Designing a nanobody against an NlpC/P60 family protein

The target is an NlpC/P60 family protein from Lachnospiraceae, possibly a single domain of it. Its sequence is: MQFVGNPYVYGGTSLTNGADCSGFVMSVYKNFGVSLPHSSSADRNVGTDVGGLENAQPGDIVCYTGHVGIYIGDGQIVHASTASTGIKISEADYRTPVAVRRVLP

The starting nanobody is: QVQLQESGGGLVQAGGSLRLSCAASGRILIILISGWFRQAPGKEREFVATIMGFGGRQYYTDSVKGRFTISRDNAKNTVYLQMNSLKPDDTAVYYCAALALSLSTGGRLLLEIYWGQGTQVTVSS

A model of the two together, with the target as the first chain:
Amino acid sequence: MQFVGNPYVYGGTSLTNGADCSGFVMSVYKNFGVSLPHSSSADRNVGTDVGGLENAQPGDIVCYTGHVGIYIGDGQIVHASTASTGIKISEADYRTPVAVRRVLP
Amino acid sequence: QVQLQESGGGLVQAGGSLRLSCAASGRILIILISGWFRQAPGKEREFVATIMGFGGRQYYTDSVKGRFTISRDNAKNTVYLQMNSLKPDDTAVYYCAALALSLSTGGRLLLEIYWGQGTQVTVSS
């Protein structure tokens, strides 16, 4: 039975709860049995910065201050907008991204 | 309702090859990540390989690098695991999994990890 209306997306990680981009990426890959290295310095980021939304491809992580989304193409992201509203599709530039990251080498 | 169906398992002698397939069906909008996992008797399920839904970037656990190749056919919505140079230690039930954005029967967006039922791979010495 699938979760309907649940603000947690999967694996106990929330897209809305202020996890930095590295924490979200590590949690996604942990659900797929992969532990990615995470620097304690917080200056290291997982994946490659692709230089902005114009270079985004589906699957890239769009990072905002205090929030993340998954790029799904056509200028759009999927994300959990609030705990009560659940999963939503929004324009990727509804806020100014701080980074766009492609997480597989 | 998204469903994943594995096929292609079986019995093979050491050094042989098998190709596993994982077909996805249902009201799928986008598959973000696909992967293969395996579980041998008495062991925990372990990660084998991952492929991004777009771009095709791949990741493998160390014990299968150079022997296994994950790939994707977008036209068939199918992910493959080509397993070469098989060893008895590769004996396991192999599961495919996908993180997918889909629609429920009520039209609500779902972002979930879906699992197949598994296919047995047995490598005899």
């Amino acid at each position: 039975m699938q979760f309907v209306g649940n603000p947690y997306v999967y694996g106990g990680t929330s897209l809305t709860n202020g996890a930095d981009c590295s924490g979200f990426v590590m949690s996604v890959y942990k659900n797929f049995g992969v532990s990615l290295p995470h620097s304690s310095s917080a200056d290291r980021n997982v994946g490659t910065d692709v230089g902005g939304l114009e270079n985004a491809q589906p699957g890239d992580i769009v990072c905002y201050t205090g929030h993340v989304g998954i790029y799904i193409g056509d200028g759009q992201i999927v994300h959990a907008s609030t705990a009560s509203t659940g999963i939503k599709i929004s324009e990727a530039d509804y806020r100014t991204p701080v980074a766009v990251r492609r997480v597989l080498p | 309702q998204v469903q994943l169906q594995e096929s292609g398992g079986g019995l093979v002698q050491a050094g042989g090859s098998l190709r596993l397939s994982c077909a996805a069906s249902g009201r799928i909008l986008i598959i973000l990540i696909s992967g293969w996992f395996r579980q041998a008797p008495g062991k925990e399920r372990e990660f084998v390989a991952t492929i991004m839904g777009f771009g095709g970037r791949q990741y493998y656990t160390d014990s299968v690098k150079g022997r296994f190749t994950i790939s994707r056919d977008n036209a068939k919505n199918t992910v493959y695991l080509q397993m070469n140079s098989l060893k008895p230690d590769d004996t396991a039930v192999y599961y495919c999994a996908a993180l997918a954005l889909s629609l429920s029967t009520g039209g609500r967006l779902l972002l979930e990890i879906y699992w197949g039922q598994g296919t047995q791979v047995t490598v005899s010495s």

The site takes in the target's helical Phe32, its strand residues Ile72, Val78 and Ile89, and loops holding Pro58 and Leu104. Numbering runs sequentially along each chain, with no antibody scheme. All structures and binding changes here are computed, and none has been checked by experiment. Each design makes substitutions in the template, the best nanobody so far.

Ile33 in CDR1 rests on target Phe32, while Glu112 in CDR3 has no steady partner. What do Ile33Met and Glu112Gly do? Predicted affinity is much higher, and this design becomes the template. The pose shifts, Met33 reaches both Tyr29 and Phe32 of the target, and Gly112 grazes the target's first three residues. Methionine's reach may help, as may glycine's letting the loop lie closer.

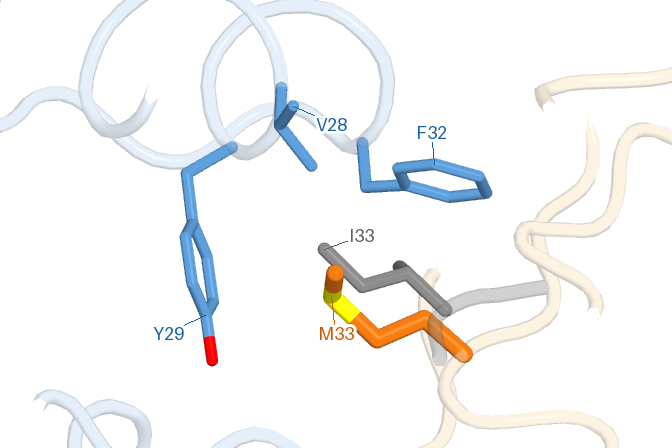
Ile33Met beside target Val28, Tyr29 and Phe32, with the old side chain gray, the new one orange and the target's residues blue. The close-ups each come from a single predicted structure, whose polar contacts are dashed; the description keeps to bonds found in a majority of the models.

In CDR3, Leu110 touches target Gln2, and Leu111 touches target Val78 while hydrogen bonding, backbone to backbone, with target Phe3. How do Leu110Ile and Leu111Trp fare? The design falls far behind in the prediction, with no reliable placement on the target. Tryptophan may be too bulky, or the branched isoleucine may disturb the neighboring backbone pairing.

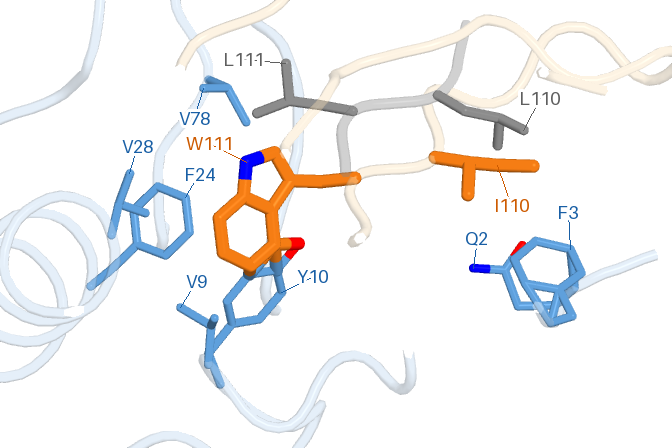
Leu111Trp and Leu110Ile near target Gln2, Phe3, Phe24 and Val78.

Also in CDR3, Leu99 covers target Val28 and Phe32, and Leu109 covers target Ile89. What follows from Leu99Asp and Leu109Asp? The calculation strongly disfavors them and settles on no clear complex. Burying carboxylates against hydrocarbon would strip away their water and offer little in return.

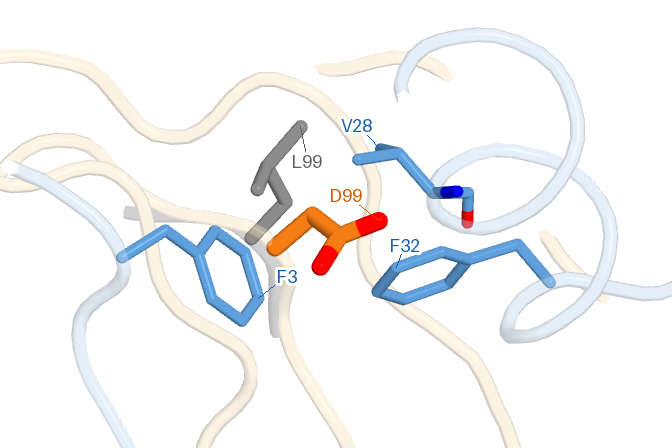
Leu99Asp, laid onto the earlier pose, near target Phe3, Val28 and Phe32.

Arg57 in CDR2 lies on target Leu104 and Pro105, bonding to the latter's backbone. Ile113 in CDR3 contacts target Phe3, Asn31 and Phe32 and pairs with the backbone of target Met1. What about Arg57Phe with Ile113Glu? This is a far poorer predicted binder, and its pose is uncertain. A charge between two aromatic rings is a plausible cause, though Phe57 may also fit badly.

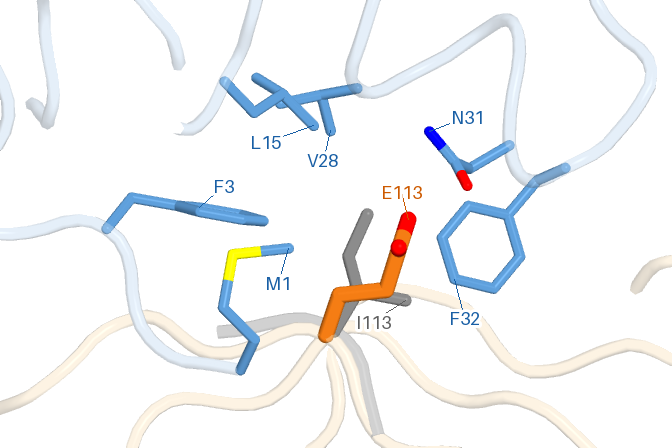
Ile113Glu, laid onto the earlier pose, near target Met1, Phe3, Asn31 and Phe32.

Neither Leu29 in CDR1 nor Gly55 in CDR2 holds a steady contact. Do Leu29Arg and Gly55Ser matter? The design comes out ahead in the prediction and is the new template. Arg29 forms a salt bridge with target Asp74, and Ser55 brushes target Gln57. The added charge pair is a likely contributor.

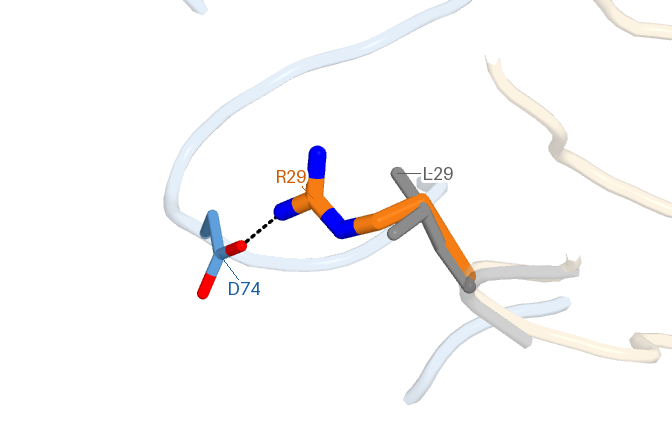
Leu29Arg with target Asp74.

Leu99 still sits on target Val28 and Phe32, and Tyr114 in CDR3 skims target Met1 and Gln2. Where do Leu99Tyr and Tyr114Leu lead? Predicted affinity is much lower. Tyr99 keeps the same partners, but Leu114 has none, and the pose shifts so that CDR1 leaves target Pro58. The larger ring at 99 may push the nanobody out of place.

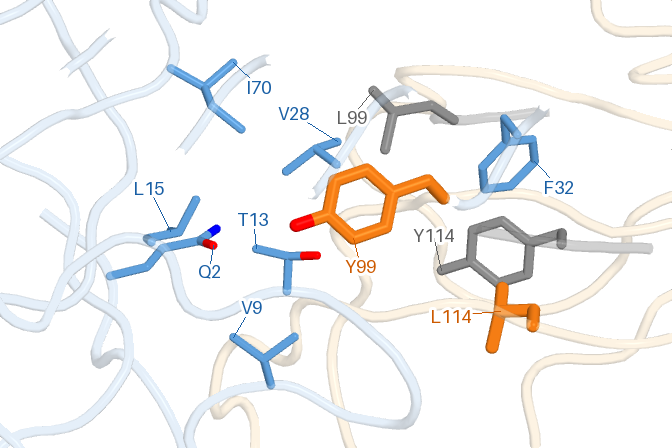
Leu99Tyr and Tyr114Leu near target Gln2, Val28 and Phe32.

Leu32 in CDR1 spans target Pro58 and Ile72, and Leu111 meets target Phe3 and Val78. What is the effect of Leu32Thr and Leu111Arg? The pair is heavily disfavored by the calculation, which yields no trustworthy arrangement. Both bring polar groups to nonpolar surfaces, probably at a cost in lost hydration.

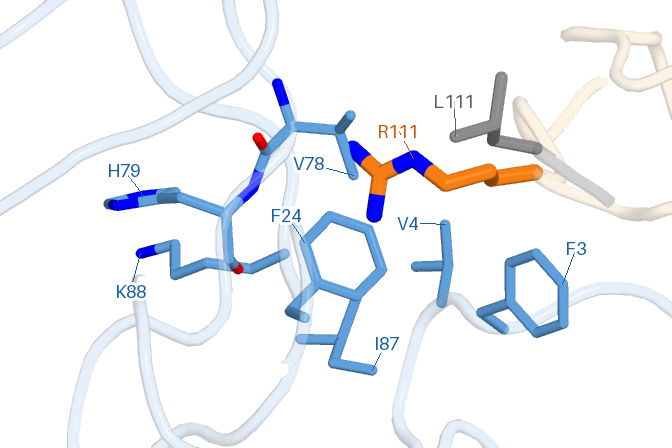
Leu111Arg, laid onto the earlier pose, near target Phe3, Phe24 and Val78.

With the same two leucines and their partners, how do Leu32Ile and Leu111Phe compare? They give a better predicted binder, which takes over as template. Ile32 retains only target Pro58. Phe111 keeps the backbone bond and nestles among target Phe3, Phe24, Val28, Ile72 and Val78, apparently filling a hydrophobic pocket that leucine only partly occupies.

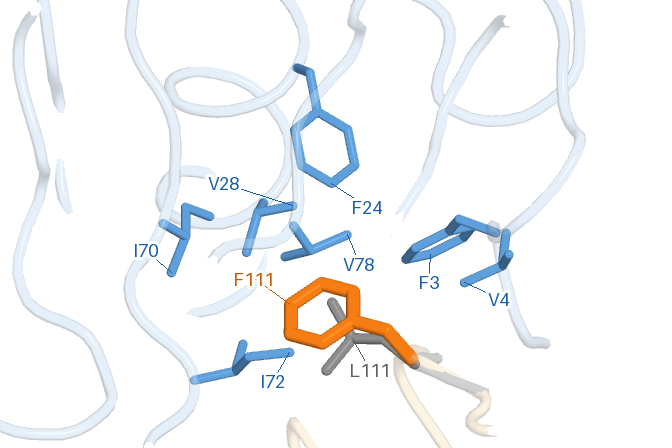
Leu111Phe among target Phe3, Phe24, Val28, Ile72 and Val78.

Gly35 in CDR1 lightly touches target Phe32, which Leu99 covers along with target Val28. What comes of Gly35Pro and Leu99Gln? Predicted affinity drops sharply, and no dependable pose emerges. Proline may distort the nanobody's strand, and glutamine's amide is ill suited to a greasy patch.

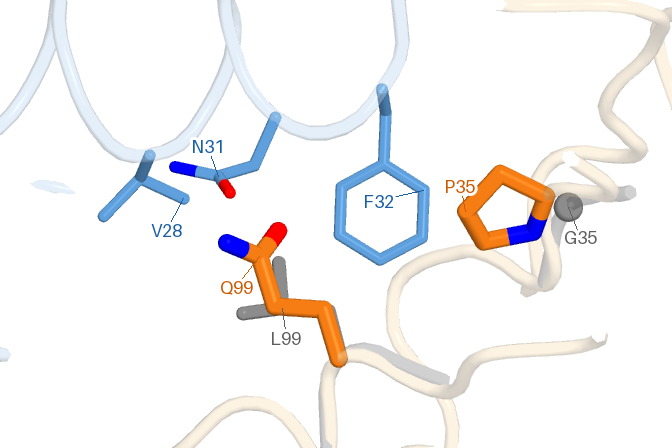
Leu99Gln and Gly35Pro, laid onto the earlier pose, near target Val28, Asn31 and Phe32.

Phe54 in CDR2 lies against target Gln57 and Pro58, and Gly112 grazes the target's N-terminus. How does the template respond to Phe54Trp and Gly112Thr? The result is far behind in the prediction. Trp54 keeps both partners, but Thr112 now skims target Tyr10, and Leu99 loses target Val28. A side chain at 112 may dislodge CDR3.

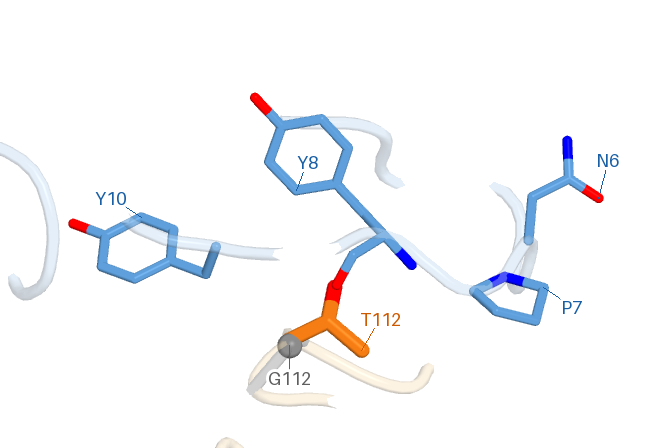
Gly112Thr near target Tyr8 and Tyr10, with the old binder laid onto the new pose.

Arg57 touches target Pro105 and bonds to its backbone, while Ala100 in CDR3 has no steady contact. What happens with Arg57Gly and Ala100Leu? The calculation favors this design, and both substitutions carry forward. Gly57 only brushes target Leu104 and Pro105, but Ser55 gains a hydrogen bond to the backbone of target Leu104. Removing bulk may let CDR2 settle. Leu100 finds no partner, so contacts cannot explain any part it plays.

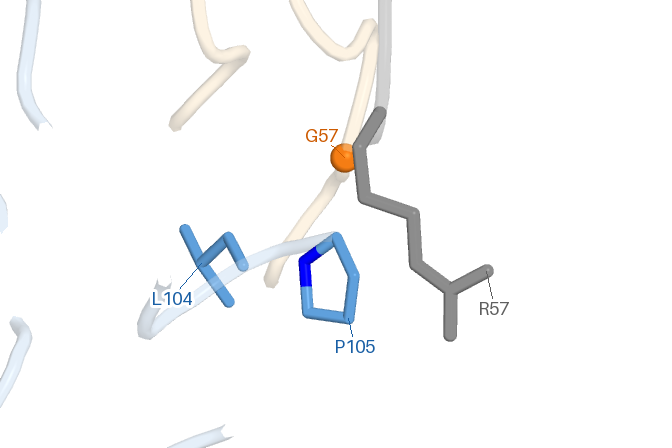
Arg57Gly beside target Leu104 and Pro105.

Phe111 occupies the pocket around target Phe24, and Ile113 contacts target Phe3, Asn31 and Phe32. What do Phe111Tyr and Ile113Gln bring? They make a much poorer predicted binder, with no convincing docked position. Each adds a polar group where it may lack a hydrogen-bonding partner.

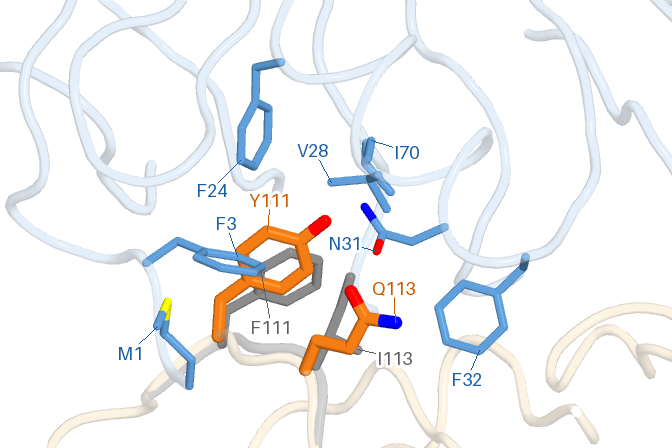
Phe111Tyr and Ile113Gln, laid onto the earlier pose, near target Phe3, Phe24 and Phe32.

Gly112 and Ile113 both run along the target's N-terminus. How do Gly112Asp and Ile113Phe turn out? Predicted affinity is far lower. Asp112 has no steady contact, and Phe113 keeps target Asn31 and Phe32 but loses target Phe3 and the backbone bond to target Met1. This stretch seems to have little room for larger residues.

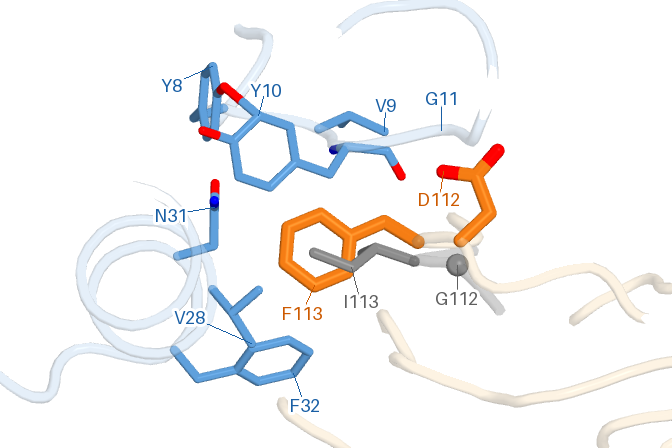
Ile113Phe and Gly112Asp near target Tyr10, Asn31 and Phe32.

Met52 in CDR2 bridges target Tyr29 and Leu104, and Phe111 touches target Phe3, Phe24, Ile72 and Val78. What of Met52Phe with Phe111Leu? The prediction puts them well behind. Phe52 loses target Tyr29, and Leu111 keeps only target Val78 and the backbone bond. An underfilled pocket is a likely part of the cost.

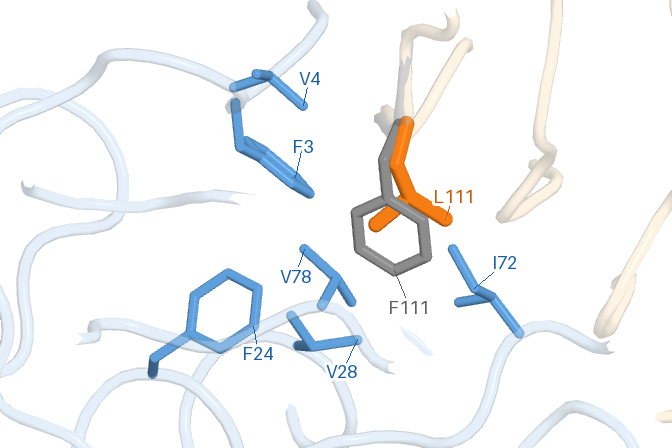
Phe111Leu among target Phe3, Phe24, Ile72 and Val78.

Ile32 rests on target Pro58, and Tyr114 skims target Met1 and Gln2. What changes with Ile32Asp and Tyr114Leu? The calculation strongly disfavors the design. Asp32 touches target Pro58 and Gly59, the nanobody's Ile30 loses target Pro58 and Ile72, and Leu114 has no partner. Charge may unsettle this nonpolar patch, though Tyr114Leu, present in an earlier large loss too, could share the blame.

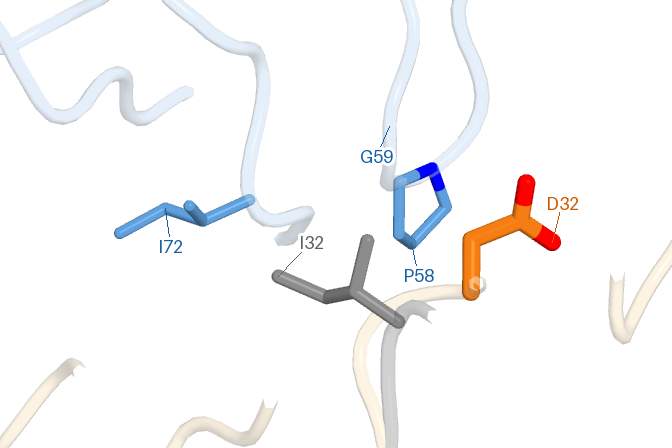
Ile32Asp near target Pro58, Gly59 and Ile72.

Ile32 contacts target Pro58, while Ser55 touches target Pro105 and bonds to the backbone of target Leu104. Where do Ile32Leu and Ser55Gly leave things? Predicted affinity is essentially unchanged, so the template stays. Leu32 picks up target Ile72 as Ile30 loses it, and Gly55 gives up the hydrogen bond. Unless the effects cancel, this hints that Phe111 and Arg29 matter more than the substitutions that accompany them.

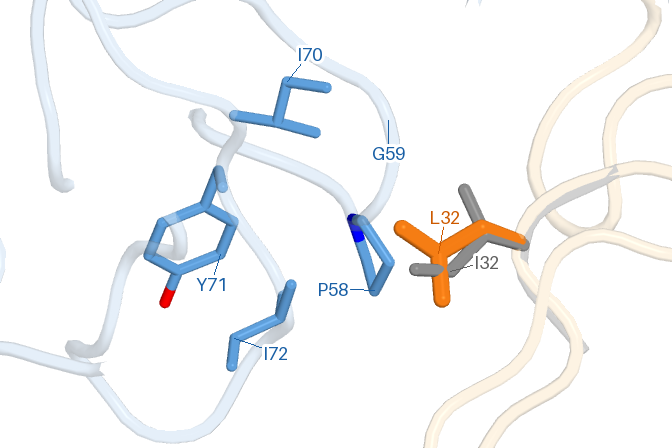
Ile32Leu near target Pro58, Gly59 and Ile72.

The best design overall carries Leu29Arg, Leu32Ile, Ile33Met, Gly55Ser, Arg57Gly, Ala100Leu, Leu111Phe and Glu112Gly. It is a far better predicted binder than the start, with a confidently modelled interface: QVQLQESGGGLVQAGGSLRLSCAASGRIRIIIMSGWFRQAPGKEREFVATIMGFSGGQYYTDSVKGRFTISRDNAKNTVYLQMNSLKPDDTAVYYCAALLLSLSTGGRLLFGIYWGQGTQVTVSS

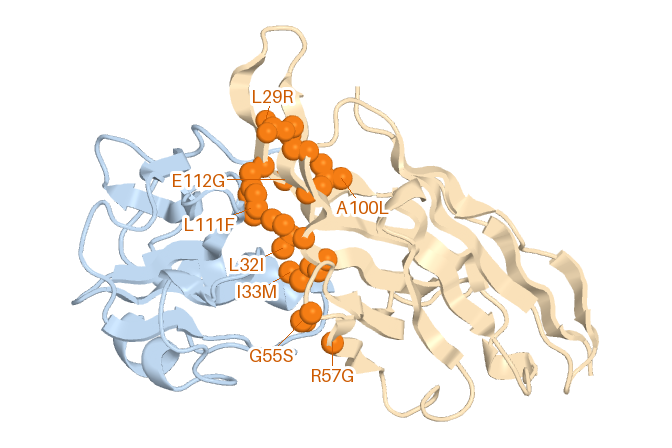
The final complex, with the target pale blue, the nanobody pale orange and side chains that differ from the start as orange spheres.

Substitutions come in pairs throughout, so individual roles remain inferences. The predictions favor a hydrophobic CDR3 whose backbone pairs with target Met1 and Phe3, with phenylalanine at 111 in the pocket, glycine at 112, and leucine at 99 and isoleucine at 113 against target Phe32. Around this core they favor methionines at 33 and 52 on target Tyr29, isoleucine or leucine at 32 on target Pro58, glycine at 57, and arginine at 29 near target Asp74. They disfavor designs with polar or charged side chains at 32, 99, 109, 111 or 113, extra bulk at 99, 112 or 113, or tryptophan at 111.